# Side-chain changes in a minibinder against an Opitutaceae protein

The target was an organic solvent tolerance-like N-terminal domain-containing protein from Opitutaceae, possibly a single domain of it. Its binding site lay mostly on β-strands and mixed hydrophobic with charged side chains.

Target sequence: MKFLLRLLPFLCALGLGAAEPASTRTPVSNFKLPTFTNEGHRSMLLQGTEALVGPDRVELTGMNLSIFTGDRRNLVETIILSPVAVADLETDVISGKDTVRFIRDDLEITGSDWRYDHRQKKVSIARQSRVVFQAQMPDLLK

Starting 64-residue minibinder: QPEPAAFSFDLGRDPIFTPAEREAMRRFLEREGLARIDPNNNTLTFTLDPDQARRLQALLEAAR

Predicted complex (target, then binder):
């Protein structure tokens, strides 16, 4: 009697999961995907606290994207942060509908509904753009 | 409801915005009544409609 009750919840969880289509996407914690230039220098480091990895795309939460100088210095030049993103591995395009924070030197740009094309080095932000120039003004005025 | 236009910039540039482009951006945003400038920081906050986005992009290209 009790053995059958234990099997019933187990079988329902396995046999009736409507999310079985997720079999083509692999969940990964602390996702990291580095890329390199043809010369062997660091190009990009795509990170997520969690990811769903498919054959040609990655869906990320807690995205941290590091863009490197692409030369012998191997230094981080730009950081792009977003709570939710999709990376297209075939095109090197990363995008999201939620917020983005772009950080480089003294410049910070934020907004939402965004796209980054790594091959073209182009960023587009569709909504609520905010631009901060941290080092440009204070010393010159006072 | 109008579709917002993308604000675009190029990471291949260094700096991303030159001093002339930053000044052109400031003047445009003031002219459009869009800039909310905190007196104690260098923050430009804006949301553009499609016509404003086109006009700002053209101004930035001209200031390069």
């Amino acid at each position: 009697m009790k053995f059958l009750l234990r099997l019933l919840p187990f079988l329902c969880a396995l046999g009736l999961g409507a999310a079985e289509p997720a079999s083509t996407r692999t969940p990964v914690s602390n996702f990291k995907l580095p890329t390199f230039t043809n010369e062997g220098h660091r190009s990009m480091l795509l990170q997520g606290t969690e990811a769903l990895v498919g054959p040609d795309r990655v869906e990320l939460t807690g995205m941290n994207l590091s863009i490197f100088t692409g030369d012998r210095r191997n230094l981080v030049e730009t950081i792009i942060l977003s709570p939710v993103a999709v990376a297209d591995l075939e095109t090197d395009v990363i995008s999201g509908k939620d917020t983005v924070r772009f950080i480089r030197d003294d410049l910070e740009i934020t907004g939402s509904d965004w796209r980054y094309d790594h091959r073209q080095k182009k960023v587009s932000i569709a909504r609520q753009s905010r631009v901060v120039f941290q080092a440009q003004m204070p010393d010159l005025l006072k | 409801q109008p579709e917002p236009a993308a604000f675009s910039f190029d990471l291949g540039r260094d700096p991303i915005f030159t001093p002339a482009e930053r000044e052109a951006m400031r003047r445009f945003l003031e002219r459009e009544g869009l800039a909310r400038i905190d007196p104690n920081n260098n923050t430009l906050t804006f949301t553009l409609d499609p016509d404003q986005a086109r006009r700002l992009q053209a101004l930035l290209e001209a200031a390069r």

All structures and effects on binding were computed from a model's assessment of the interface, and none was measured. Each mutant was built on the current lead, initially the starting design, and compared with it. Residues belong to the binder unless labelled as the target's.

## The first strand and the surrounding contacts

The first mutant combined D to T at position 10 with N to D at position 42. D10 had grazed target Q120 and K121, while N42, in the third strand, rested on target M137. This mutant was thought to leave the binder far less able to bind. It could not be placed reliably, so no contacts explained the loss.

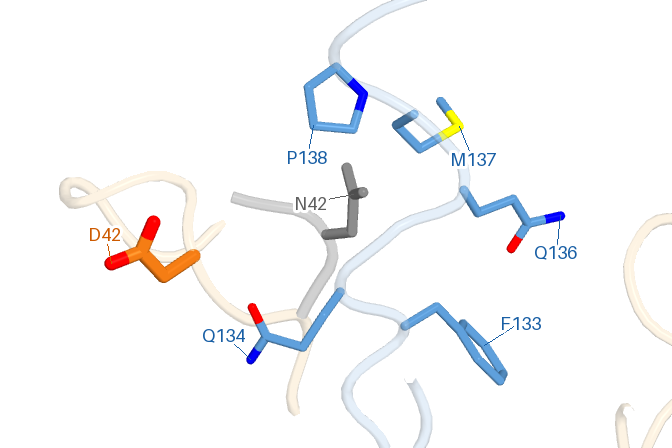
N to D at position 42, overlaid on the earlier pose near target F133, Q134 and M137, with the old side chain gray, the new one orange and target residues blue. Here and below, any dashes link polar atoms that lie close in one sampled model; the description keeps to bonds found in a majority of the models.

D to A at position 10 was paired with R to M at position 22, whose helical arginine had formed a salt bridge with target D106 and leaned on target F133. Once both changes were made, the predicted interaction was severely undermined, again without a reliable pose. Both mutants had removed D10, suggesting a role for it, although neither isolated it.

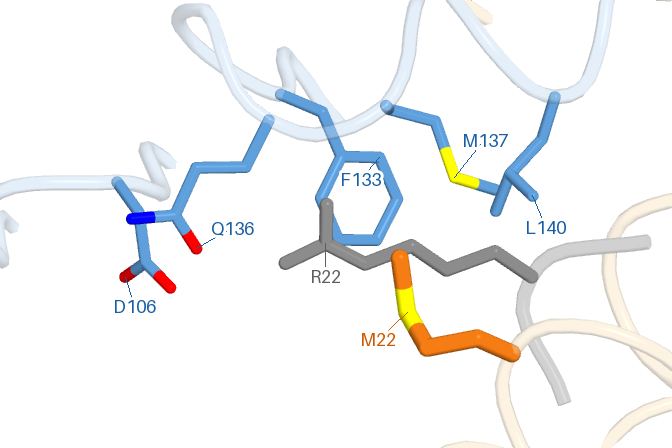
R to M at position 22, with target D106, F133 and M137.

F to W at position 17 enlarged a loop residue lying against target L107 and I109. The predicted change in binding was negligible, and phenylalanine stayed. Tryptophan kept both contacts, so this patch apparently accepted a larger ring without rewarding it.

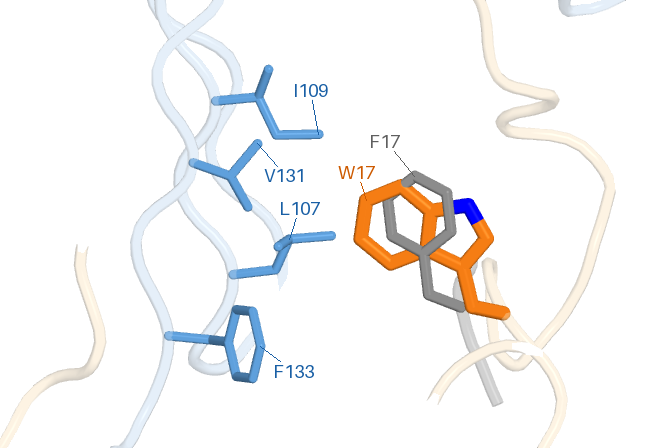
F to W at position 17, with target L107, I109, V131 and F133.

The next mutant carried A to D at position 5, D to E at 14, I to V at 16 and N to S at 42. A5 had brushed target I125 and A126, D14 lay near target E77 and D105, I16 met target R104 and L107, and N42 met target M137. The modelled association was weaker than in the current lead. E14 still faced the like charge of target E77, V16 kept its partners, and S42 met target A135. Elsewhere, R13 lost its backbone hydrogen bond to target R104 and L44 its packing against target F133, which may have contributed.

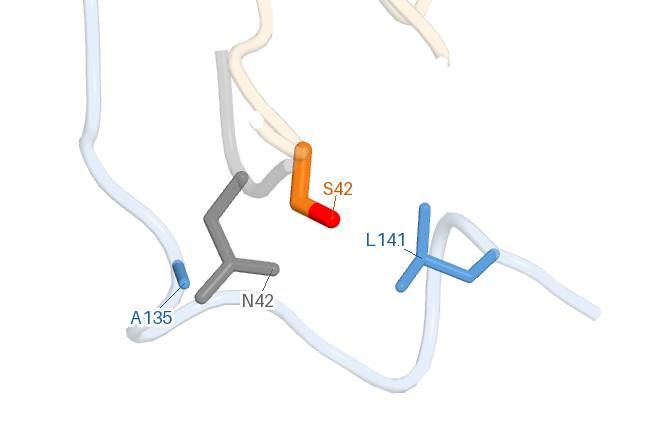
N to S at position 42, with target A135 and L141 and the old binder overlaid on the new pose.

## The loops, the helix and the first strand

L to I at position 34 altered a loop residue with no steady target contact. Predicted engagement intensified, and this mutant became the current lead. I34 also made no steady contact, but R22 exchanged target D106 and F133 for target M137, and R26 reached target L140. The effect was presumably indirect, perhaps through the seating of the helix.

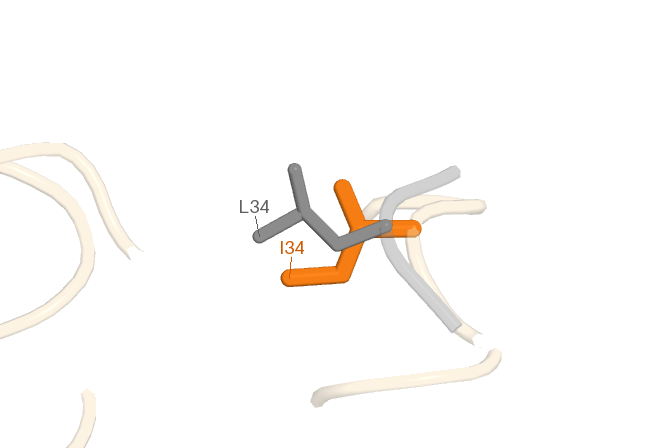
L to I at position 34, with the old binder overlaid on the new pose and no target residue near enough to draw.

L to M at position 11 accompanied D to E at position 14. L11 had nestled among target T78, F102, Y116 and V123, with D14 near target E77. The pair weakened predicted binding. M11 added target I67 and K121, and E14 formed a salt bridge with target R104 but lay near both target E77 and D105. Charge repulsion, or the cost of ordering more flexible side chains, may have outweighed the added contacts.

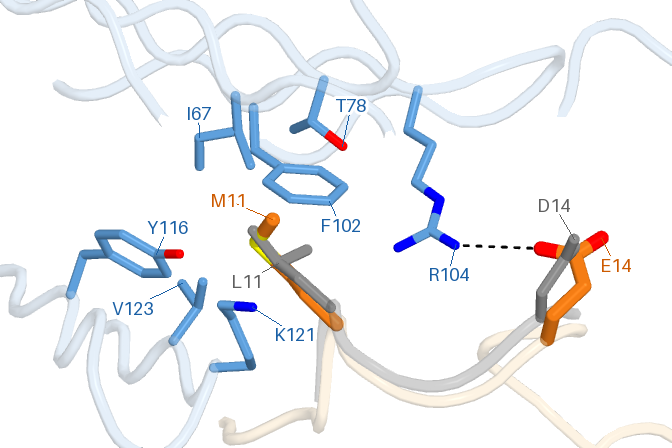
L to M at position 11 and D to E at 14, with target I67, T78, F102, R104 and Y116.

F to A at position 7 came with F to L at position 17. F7 had touched target S129 and paired its backbone with target I125, while F17 lay on target L107 and F133. The binder was expected to be much less able to bind. No dependable pose emerged; losing aromatic bulk at either position was a plausible cause.

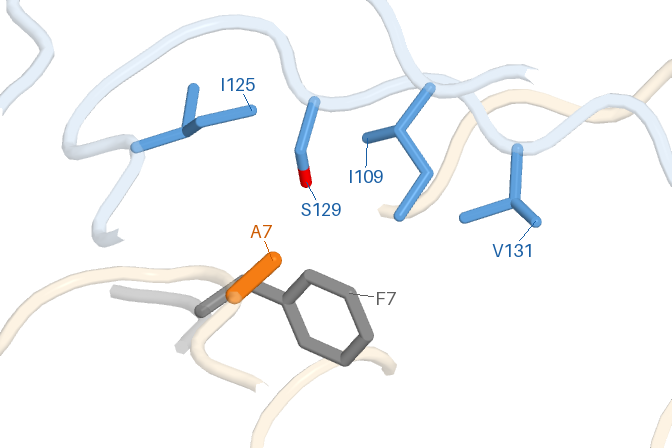
F to A at position 7, with target I109, I125, S129 and V131.

E to D at position 3 was combined with S to R at position 8. E3 had lacked a steady partner, and S8 had rested on target S124. With these changes, the computed interaction was strengthened, and both were carried forward. D3 grazed target A126, and R8 kept target S124 without forming a salt bridge. F7 now reached target I109 and V131, so better burial of its ring may have helped.

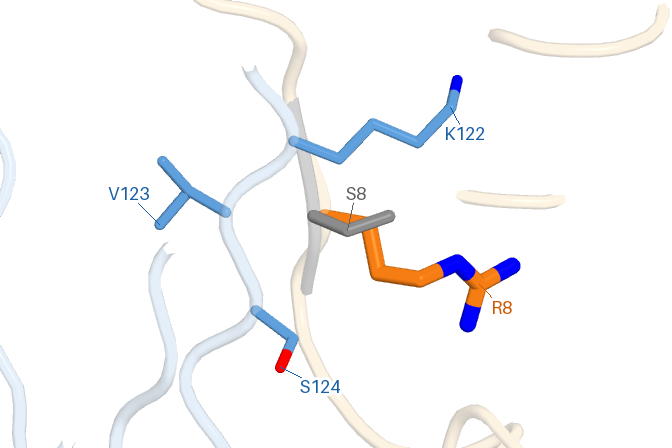
S to R at position 8, with target K122, V123 and S124.

Another mutant shortened four side chains: A to G at position 5, I to V at 16, L to A at 29 and N to G at 42. A5 had skimmed target A126, I16 met target R104 and L107, L29 had no steady partner, and N42 lay against target A135. The predicted change in binding was an increase, and all four entered the current lead. G42 kept the backbone pairing with target A135, R22 regained target D106 and F133, and T47 reached target Q128. The restored salt bridge may have mattered, but no single change could be credited.

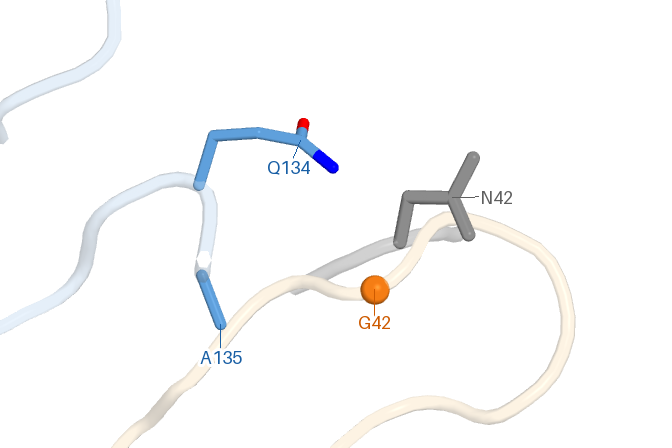
N to G at position 42, with target Q134 and A135.

## The surface around target V131 and F133

M to V at position 25 replaced a helix residue resting on target F133. The modelled association was weaker than in the current lead. Valine still touched that ring, so the contacts gave no explanation, although its shorter reach and lower helix propensity were possible causes.

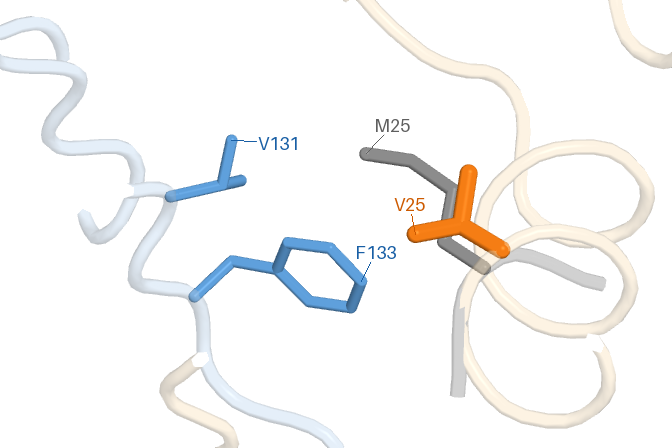
M to V at position 25, with target V131 and F133.

F to Y at position 46 was joined by L to V at position 48. F46 had held target V131 through both backbone and side chain, and L48 had paired its backbone with target S129. Predicted engagement faded. Those contacts survived and V48 added packing against target S129, leaving the loss unexplained; tyrosine's hydroxyl may have suited its hydrophobic surroundings poorly.

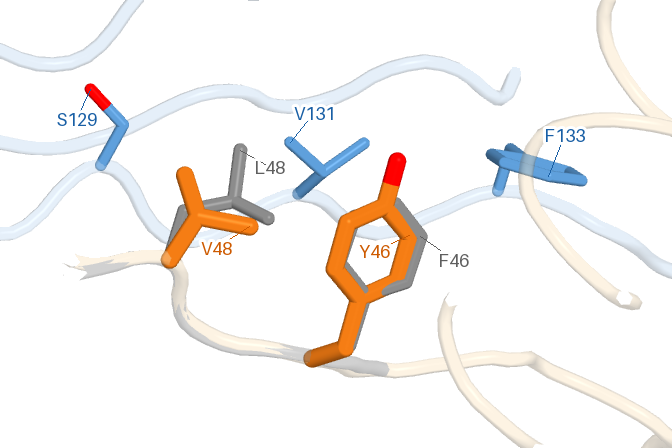
F to Y at position 46 and L to V at 48, with target S129, V131 and F133.

## The paired strands and the hydrophobic face

G to D at position 5 and F to E at position 7 introduced two acids. G5 had grazed target A126, and F7 had covered target I109, S129 and V131. The pair greatly weakened predicted binding. E7 kept its backbone pairing but lost both hydrophobic partners, the pose shifted, and F9 lost target F102 and I125. As with the earlier alanine, this suggested that position 7 needed a large nonpolar group.

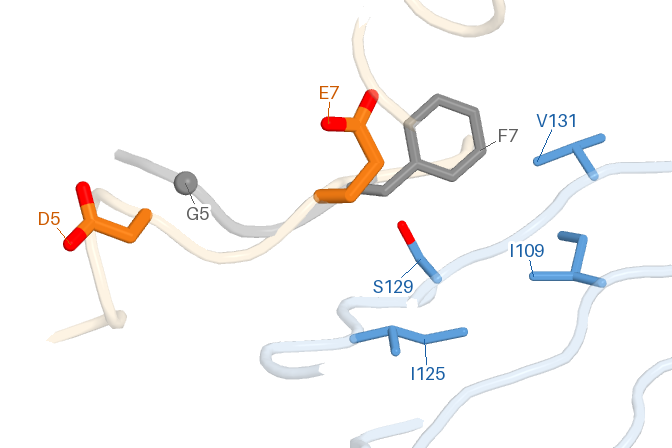
F to E at position 7 and G to D at 5, with target I109, I125, S129 and V131.

The following mutant combined G to N at position 5, L to V at 11, T to V at 43 and F to W at 46. G5 and T43 had made only glancing contacts, whereas L11 met target T78, F102, Y116 and V123, and F46 met target V131. It was predicted to be far less able to bind. V11 lost target T78 and V123 but packed against target K121, and W46 added target F133. An underfilled pocket at position 11 or crowding at 46 could have been responsible.

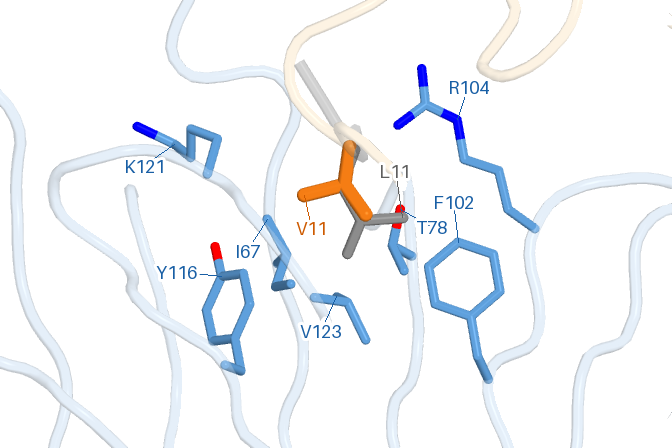
L to V at position 11, with target T78, F102, Y116, K121 and V123.

A to L at position 6 was made with D to I at 10, L to Q at 44 and F to A at 46. A6 had brushed target S124 to A126, D10 had formed a salt bridge with target K122, and L44 and F46 had covered target F133 and V131, respectively. Once these changes were made, the modelled interaction was sharply undermined. L6 met target A126 and I10 met target K121, but the salt bridge vanished and A46 kept only its backbone pairing. Those losses, with polar Q44 against target F133, probably outweighed the new packing.

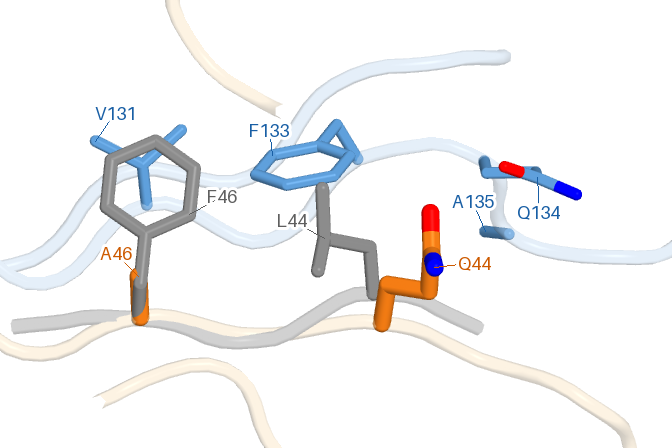
L to Q at position 44 and F to A at 46, with target V131, F133, Q134 and A135.

L to I at positions 11 and 48 altered the leucine in the pocket by target F102 and the one paired with target S129. Essentially no change in binding was predicted, and both leucines stayed. I11 traded target T78 and V123 for packing against target I67 and K121, while I48 leaned on target S129. Valine had lost the same partners, so hydrophobic volume at position 11 may have mattered more than those particular contacts.

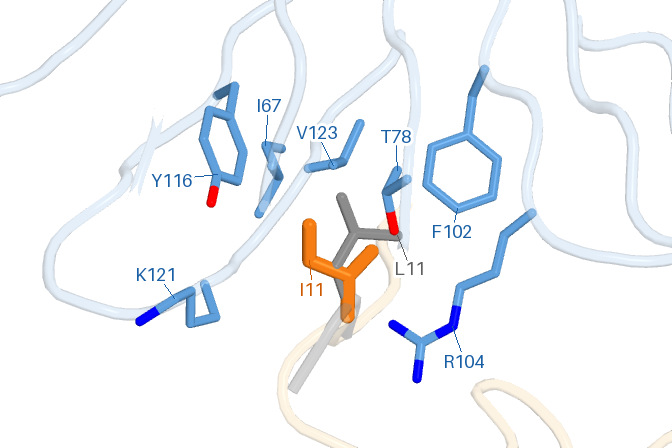
L to I at position 11, with target I67, T78, F102, Y116, K121 and V123.

F to K at position 9 came with R to F at 22, G to L at 42 and L to V at 44. F9 had sat among target F102, I109, V123 and I125, R22 had bridged to target D106, and G42 and L44 had paired with target A135 and F133. The computed association was far weaker than in the current lead. K9 retained only its backbone pairing and F22 could form no salt bridge, although L42 and V44 gained packing. Placing a charge in the hydrophobic cluster was a likely contributor.

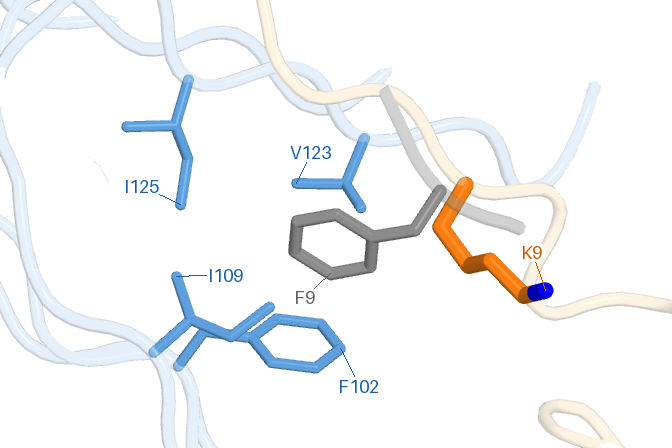
F to K at position 9, with target F102, I109, V123 and I125.

A to L at position 6 was combined with R to Y at 8, F to V at 9 and R to K at 22. A6 had skimmed the target strand, R8 met target S124, F9 filled its hydrophobic cluster, and R22 held target D106 and F133. Together these changes weakened predicted binding. L6 met target A126, and Y8 and K22 preserved their partners, but V9 packed only against target F102. Valine was probably too small to span the cluster.

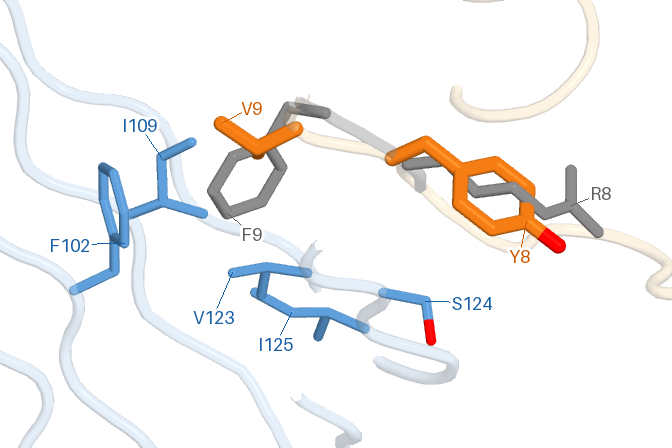
F to V at position 9 and R to Y at 8, with target F102, I109, V123, S124 and I125.

## The whole interface

The best design carried E to D at position 3, A to G at 5, S to R at 8, I to V at 16, L to A at 29, L to I at 34 and N to G at 42. Its interface was modelled with confidence, and its predicted binding far exceeded that of the starting design.

Final sequence: QPDPGAFRFDLGRDPVFTPAEREAMRRFAEREGIARIDPNNGTLTFTLDPDQARRLQALLEAAR

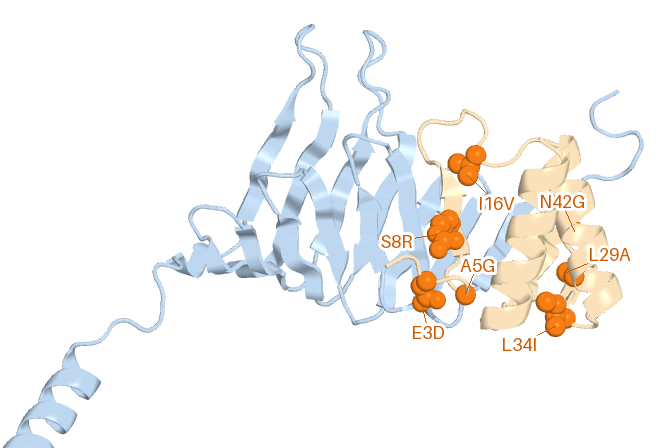
The final complex, with the target pale blue, the binder pale orange and side chains that differ from the start as orange spheres.

The predictions favored a binder whose backbone paired with two target stretches, K121 to I125 and S129 to A135, while nonpolar side chains covered the adjoining surface. They favored phenylalanine at positions 7, 9 and 46, leucine or isoleucine at 11, an aromatic ring at 17, methionine at 25 and leucine at 44. An acid at 10 and a base at 22 complemented target K122 and D106. Most of these preferences were inferred from combined changes.

The predicted gains came from changes outside this hydrophobic core. The changes to avoid were those that shrank its side chains or made them polar or charged, even where backbone pairing survived or new contacts appeared nearby.